The target is a DUF2203 domain-containing protein from an Acidobacteriota bacterium.

Target sequence: MADSAAADKKRFTYDEAVRLLPEVRRITDAAYRAVDSASAEASTTEQAQAQVEALVTRWAQDVMALGLEVKGLWLVDFDSGSGYYCWQYPEEGLQFFHTYEEGFRGRTRIH

Starting antibody Fv, numbered sequentially along each chain: VH: EVQLQQSGPELVKPGASVKISCKASGYLKFVSDSNWMKQSPEKSLEWIGEIDTKKGITTDNQKFKAKATLTVDKSSSTAYMQLKSLTSEDSAVYYCARSQIHYWGQGTSVTVSS VL: DIVLTQSPASLAVSLGQRATISCRASESVTDGDISYLQWYQQKPGQPPKVLIYAASKLASGVPARFSGSGSGTDFSLNIHPVEEDDIAMYFCQQDFHVPVTFGGGTKLEIK

Every structure and outcome here is a computed prediction, and no affinity has been measured.

The first variant carries light-chain I34Q, in CDR-L1, where the isoleucine rests against target E91. It ranks higher than the starting design and becomes the parent, the design on which new variants are built. The glutamine only grazes target Q88 and E91, so contacts explain little, though an amide may suit this polar patch better than a hydrocarbon.

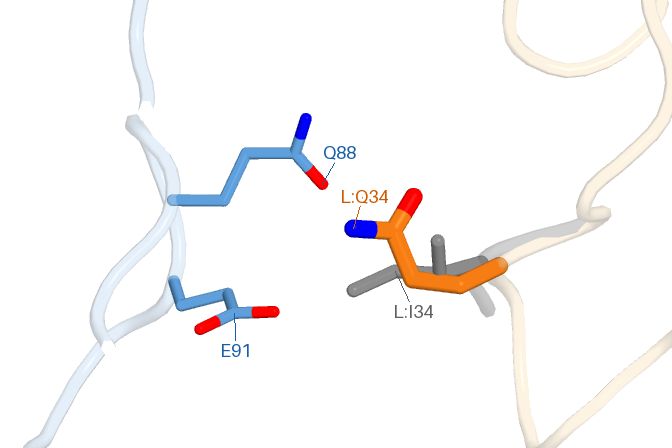
Light-chain I34Q near target Q88 and E91, with the old side chain gray, the new one orange and target residues blue. Each close-up shows one of several predicted models, with close polar atoms joined by dashes; the text goes by what most predictions agree on, which may be fewer bonds.

Heavy-chain F30Y comes with light-chain F96L. The first phenylalanine, in CDR-H1, lies on target helix residues A60, Q61 and M64, while the second, in CDR-L3, brushes target R105. Predicted binding is reduced, and the parent stays. Both new residues keep these contacts, and the tyrosine adds a hydrogen bond to target Q61, so the contacts do not account for the decline.

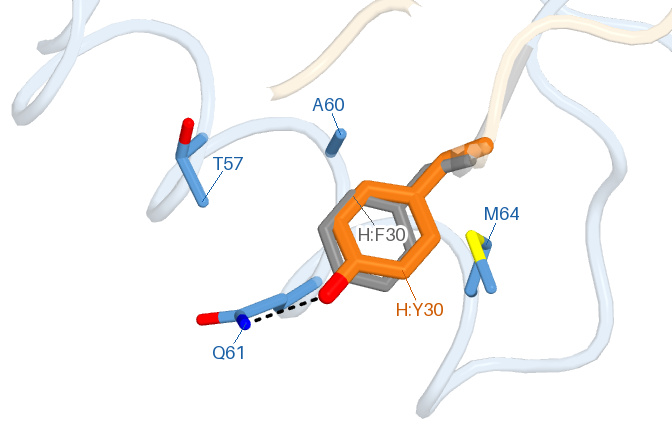
Heavy-chain F30Y beside target T57, A60, Q61 and M64.

The next variant combines heavy-chain V31F, at a CDR-H1 valine touching target K71, with light-chain D95E, at a CDR-L3 aspartate against target R105. It is superior by the score, and both substitutions are carried forward. The phenylalanine spreads over target V70, G72 and L73, though heavy-chain Y27 loses contact with target A60 and L73. The longer glutamate forms a salt bridge with target R105. Broader nonpolar contact, better charge pairing or both could be responsible.

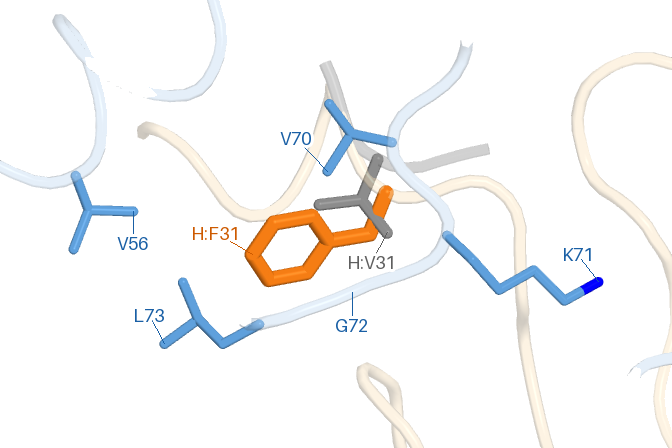
Heavy-chain V31F among target V56, V70, K71, G72 and L73.

Heavy-chain Y103L alters a CDR-H3 tyrosine that leans on target L73, and light-chain D31A alters a CDR-L1 aspartate paired with target R109. This variant ranks lower and is dropped. Neither new residue holds a steady target contact, so the cost probably comes from the lost packing, the lost salt bridge or both.

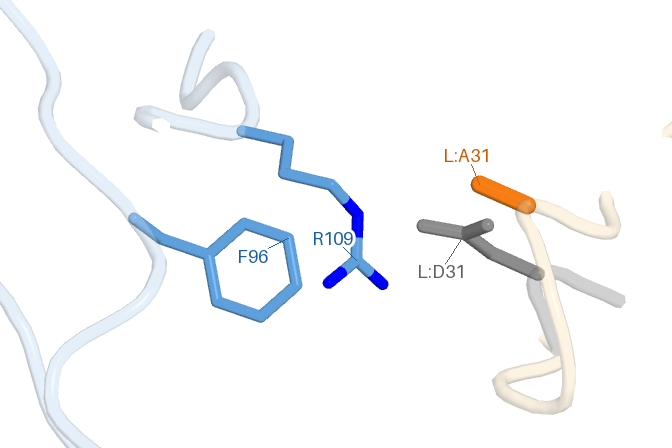
Light-chain D31A with target F96 and R109.

In heavy-chain Y27D/D33E, both in CDR-H1, the original tyrosine lies against target E53 and V56, and the aspartate against target K71. The pair is expected to reduce affinity and is not kept. Heavy-chain E33 gains a salt bridge to target R105, but heavy-chain D27 puts a negative charge beside target E53. That repulsion may outweigh the gain, especially as heavy-chain E50 also loses its salt bridge to target K71.

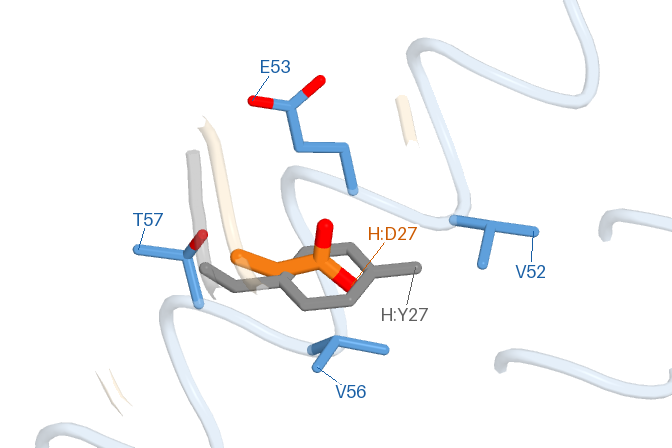
Heavy-chain Y27D beside target V52, E53, V56 and T57.

Heavy-chain F30G is made alone, at a ring that in the current parent covers target T57, A60 and M64. The variant is inferior by the score. Glycine makes only glancing contact with target M64 and V70, which suggests that this helix face needs a substantial hydrophobic partner. Glycine may also loosen the loop.

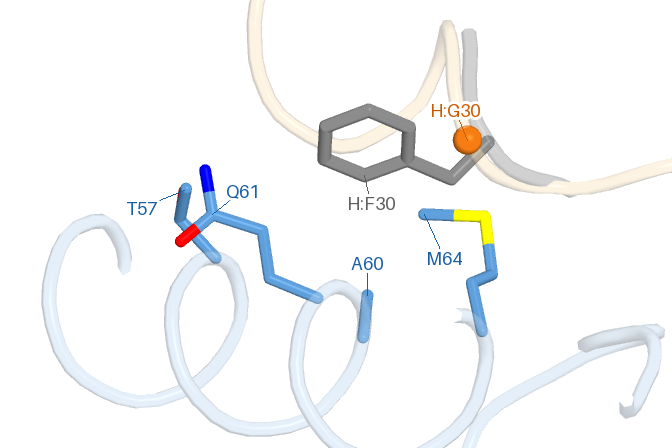
Heavy-chain F30G with target T57, A60, Q61 and M64.

Heavy-chain I57R is paired with light-chain Y36E. The CDR-H2 isoleucine sits on target Y100 and E101, while the CDR-L1 tyrosine touches target F104 and hydrogen-bonds to target R107. Predicted binding is reduced, leaving the parent in place. The arginine retains only target Y100, the glutamate has no steady partner, and heavy-chain K55 comes away from target Y84 and Y100. Disturbed packing around CDR-H2 is a plausible cause, though neither substitution is isolated.

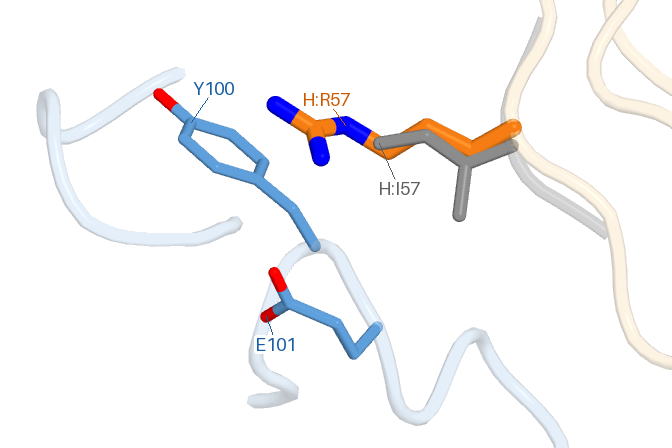
Heavy-chain I57R next to target Y100 and E101.

Heavy-chain S32T/T59S involves two residues that hydrogen-bond to the target's main chain: the CDR-H1 serine through its own backbone to V70, and the CDR-H2 threonine to E101. Predicted binding is essentially unchanged, and the parent is retained. Heavy-chain T32 keeps the backbone pairing and adds a side-chain bond to target V70, while heavy-chain S59 only skims target E101 and E102. A small gain and a small loss may cancel.

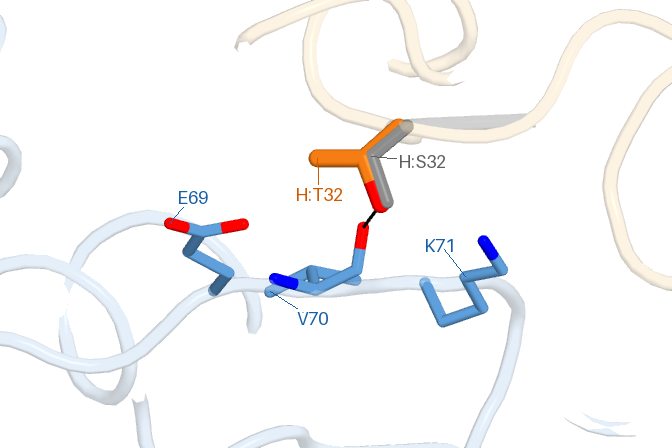
Heavy-chain S32T along target E69, V70 and K71.

Heavy-chain K55V changes a CDR-H2 lysine that forms salt bridges with target E69 and D79 and lies along target Y84 and Y100. The variant ranks lower. Valine makes only faint contact with target K9 and Y84. It probably lacks both the reach and the positive charge that this acidic, tyrosine-lined site favors.

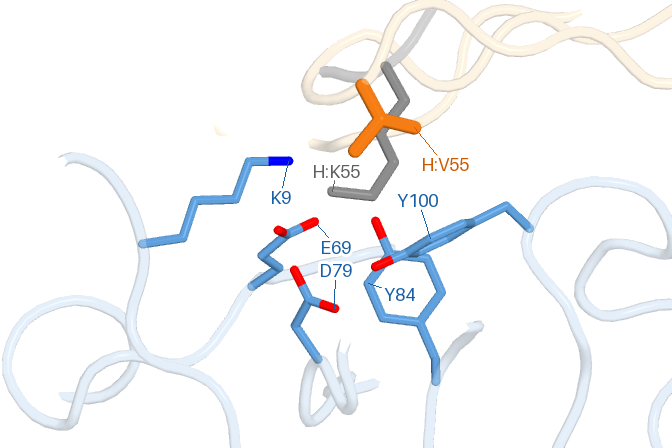
Heavy-chain K55V with target K9, E69, D79, Y84 and Y100.

In heavy-chain T58S/S99R, the CDR-H2 threonine grazes target E101 and the CDR-H3 serine hydrogen-bonds to the backbone of target L73. Together the substitutions are expected to reduce affinity, and neither is kept. Little changes at heavy-chain position 58, and the arginine keeps the hydrogen bond while pressing on target G72 and L73. Its bulk may shift the interface, since heavy-chain K55 loses its salt bridge to target E69 and light-chain Y36 leaves target F104.

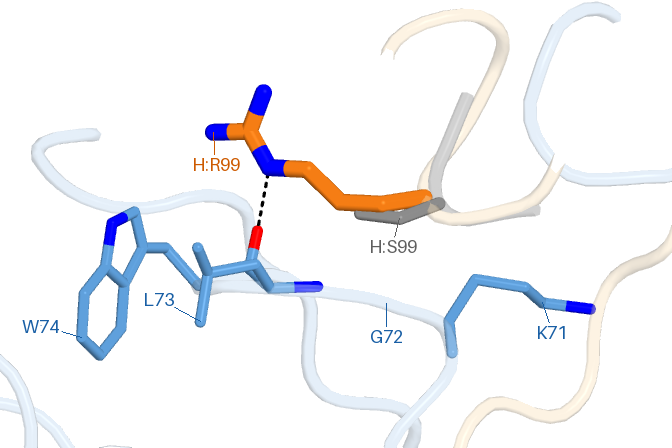
Heavy-chain S99R against target K71, G72, L73 and W74.

Heavy-chain G26N/Y27H changes a CDR-H1 glycine that scarcely reaches target E53 and the tyrosine lying on target E53 and V56. By the score, the result is inferior to the parent. The asparagine gains a hydrogen bond to target E53 and the histidine keeps the tyrosine's partners, although heavy-chain V2 loses contact with target E53. The contacts give no clear explanation, but histidine may be too polar a cover for target V56.

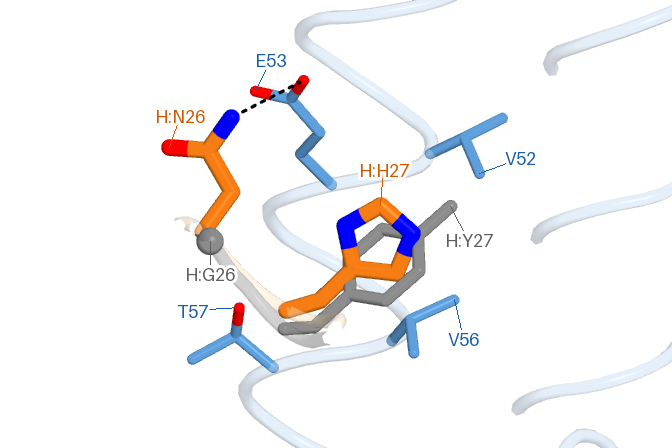
Heavy-chain G26N/Y27H near target V52, E53, V56 and T57.

Heavy-chain F30I/T59K replaces the ring on target T57, A60 and M64 and the threonine bonded to the backbone of target E101. It ranks lower and is set aside. The isoleucine touches target V70 instead of the helix, and the lysine bonds to the backbone of target E102. Despite new light-chain contacts, heavy-chain S32 loses its backbone pairing with target V70, so a displaced CDR-H1 may be the cause.

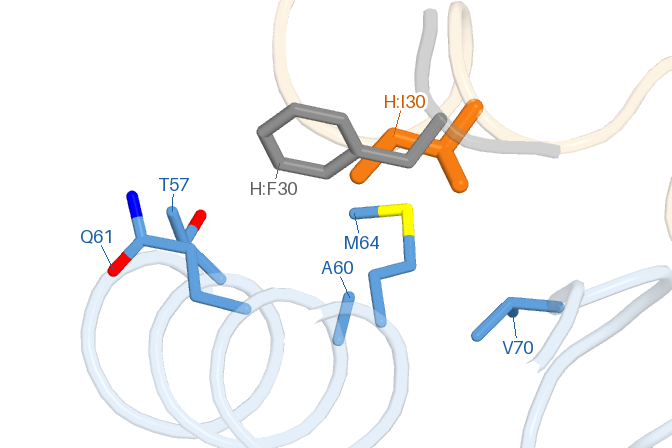
Heavy-chain F30I with target T57, A60, Q61, M64 and V70.

In heavy-chain D52N/Q100L, the CDR-H2 aspartate lightly touches target K71 and Y84, and the CDR-H3 glutamine rests on target L75. Predicted binding is improved, and this variant becomes the parent. The asparagine hydrogen-bonds to target Y84, and the leucine spans target L75 and F104. Leucine plausibly suits that hydrophobic patch, and a neutral amide may sit more easily near target E69, but their contributions cannot be separated.

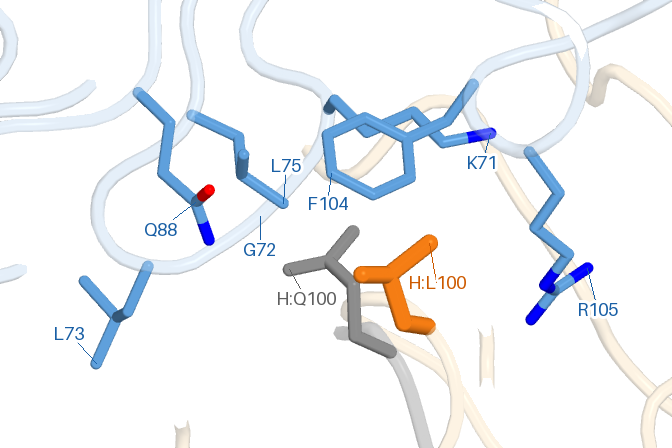
Heavy-chain Q100L among target residues including K71, L75, F104 and R105.

Heavy-chain S99L replaces the serine that now nestles against target G72 while bonding to the backbone of target L73. The substitution is expected to reduce affinity and is dropped. Leucine loses both contacts and merely brushes target R105, while neighboring heavy-chain L100 leaves target L75. As with arginine, the likely difficulty is fitting a large side chain so close to the target's backbone.

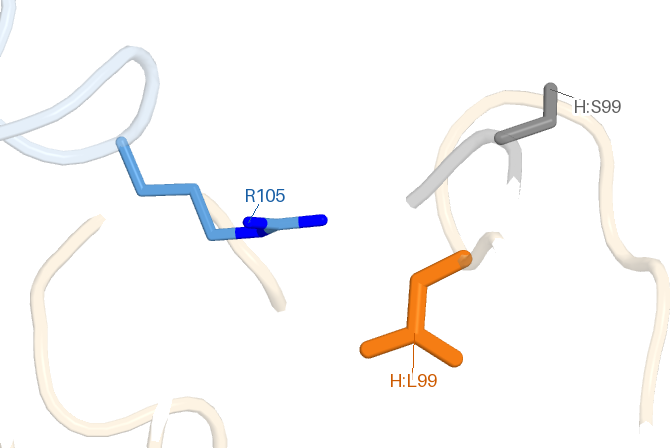
Heavy-chain S99L near target R105, with the old binder laid onto the new pose.

Heavy-chain Y27F is combined with light-chain Y53Q. The first tyrosine contacts target E53 and V56, and the second, in the framework, just reaches target Y32. The variant ranks about level with the parent, which stays. Phenylalanine keeps the same partners and glutamine has no steady one, suggesting that neither the heavy-chain hydroxyl nor the faint light-chain contact matters much.

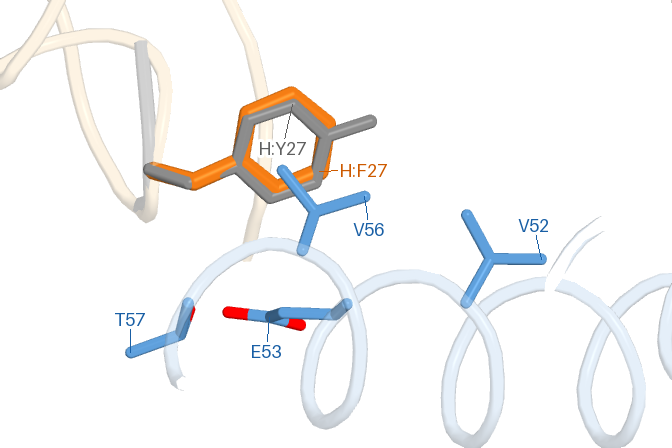
Heavy-chain Y27F beside target V52, E53, V56 and T57.

Heavy-chain S32W/K55I changes the serine bonded to target V70 and the lysine that pairs with target D79, lies on target Y84 and Y100, and sits near target R11. Predicted binding is greatly reduced. Tryptophan keeps the backbone pairing, contacts target E69, K71 and Y84, and hydrogen-bonds to target D77, while isoleucine retains only target Y100. The lost charge probably hurts, as with valine, and the large ring may crowd the site despite its added contacts.

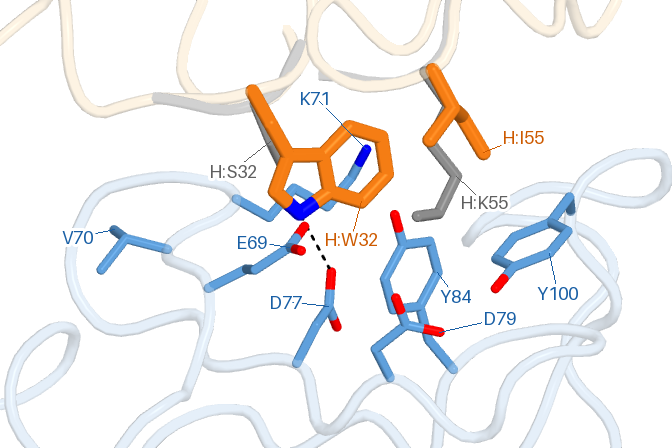
Heavy-chain S32W/K55I with target E69, V70, K71, D77, D79, Y84 and Y100.

Heavy-chain K55R alone alters the same lysine, with its salt bridge to target D79 and its contacts with target Y84 and Y100. Expected affinity is about the same, so the parent keeps lysine. Arginine preserves those interactions and adds a salt bridge to target E69 and a hydrogen bond to target Y84. A long, positive side chain appears to be what counts, and either residue supplies it.

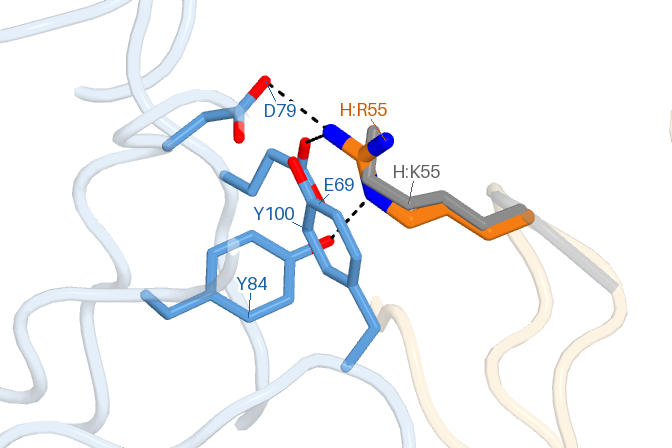
Heavy-chain K55R among target E69, D79, Y84 and Y100.

Heavy-chain I57V and light-chain Y36D change the isoleucine on target Y100 and E101 and the tyrosine that engages target F104 and R107. Predicted binding is effectively unchanged, and the parent stands. Valine keeps both of the isoleucine's partners, while aspartate makes no steady contact. The tyrosine's contacts therefore seem dispensable, which points toward the arginine as the problem when heavy-chain I57R accompanies light-chain Y36E.

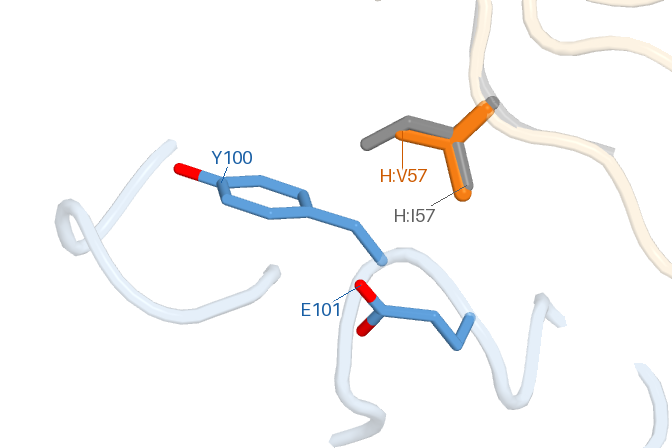
Heavy-chain I57V next to target Y100 and E101.

The best design carries heavy-chain V31F/D52N/Q100L and light-chain I34Q/D95E. It ranks far higher than the starting design, and its interface is predicted with confidence.

Final sequence: VH: EVQLQQSGPELVKPGASVKISCKASGYLKFFSDSNWMKQSPEKSLEWIGEINTKKGITTDNQKFKAKATLTVDKSSSTAYMQLKSLTSEDSAVYYCARSLIHYWGQGTSVTVSS VL: DIVLTQSPASLAVSLGQRATISCRASESVTDGDQSYLQWYQQKPGQPPKVLIYAASKLASGVPARFSGSGSGTDFSLNIHPVEEDDIAMYFCQQEFHVPVTFGGGTKLEIK

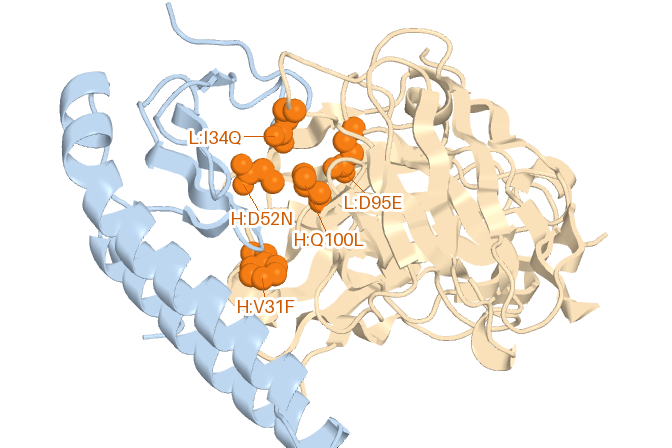
The whole final complex, with the target pale blue, the binder pale orange and side chains that differ from the start as orange spheres.

Against this target, the predictions favor an aromatic CDR-H1: tyrosine or phenylalanine at heavy-chain 27 over target V56, phenylalanine at heavy-chain 30 on the helix at target A60 and M64, and phenylalanine at heavy-chain 31 across target V70 to L73. Small polar residues suit heavy-chain 32 and 99, where they bond to the target's backbone, and heavy-chain 55 calls for lysine or arginine facing target D79.

The favored design also has a branched hydrophobic residue at heavy-chain 57, heavy-chain L100 on target L75 and F104, and amides at heavy-chain 52 and light-chain 34 bonding to target Y84 and Q88. Heavy-chain E50, light-chain E95 and light-chain D31 supply acids for the target's basic K71, R105 and R109. Several of these preferences rest only on paired substitutions or modelled contacts.

The predictions argue against an acid at heavy-chain 27, glycine at heavy-chain 30, bulk at heavy-chain 99 and probably 32, and loss of the positive charge at heavy-chain 55. An extra hydrogen bond or salt bridge does not by itself ensure better predicted binding, particularly when existing contacts are displaced.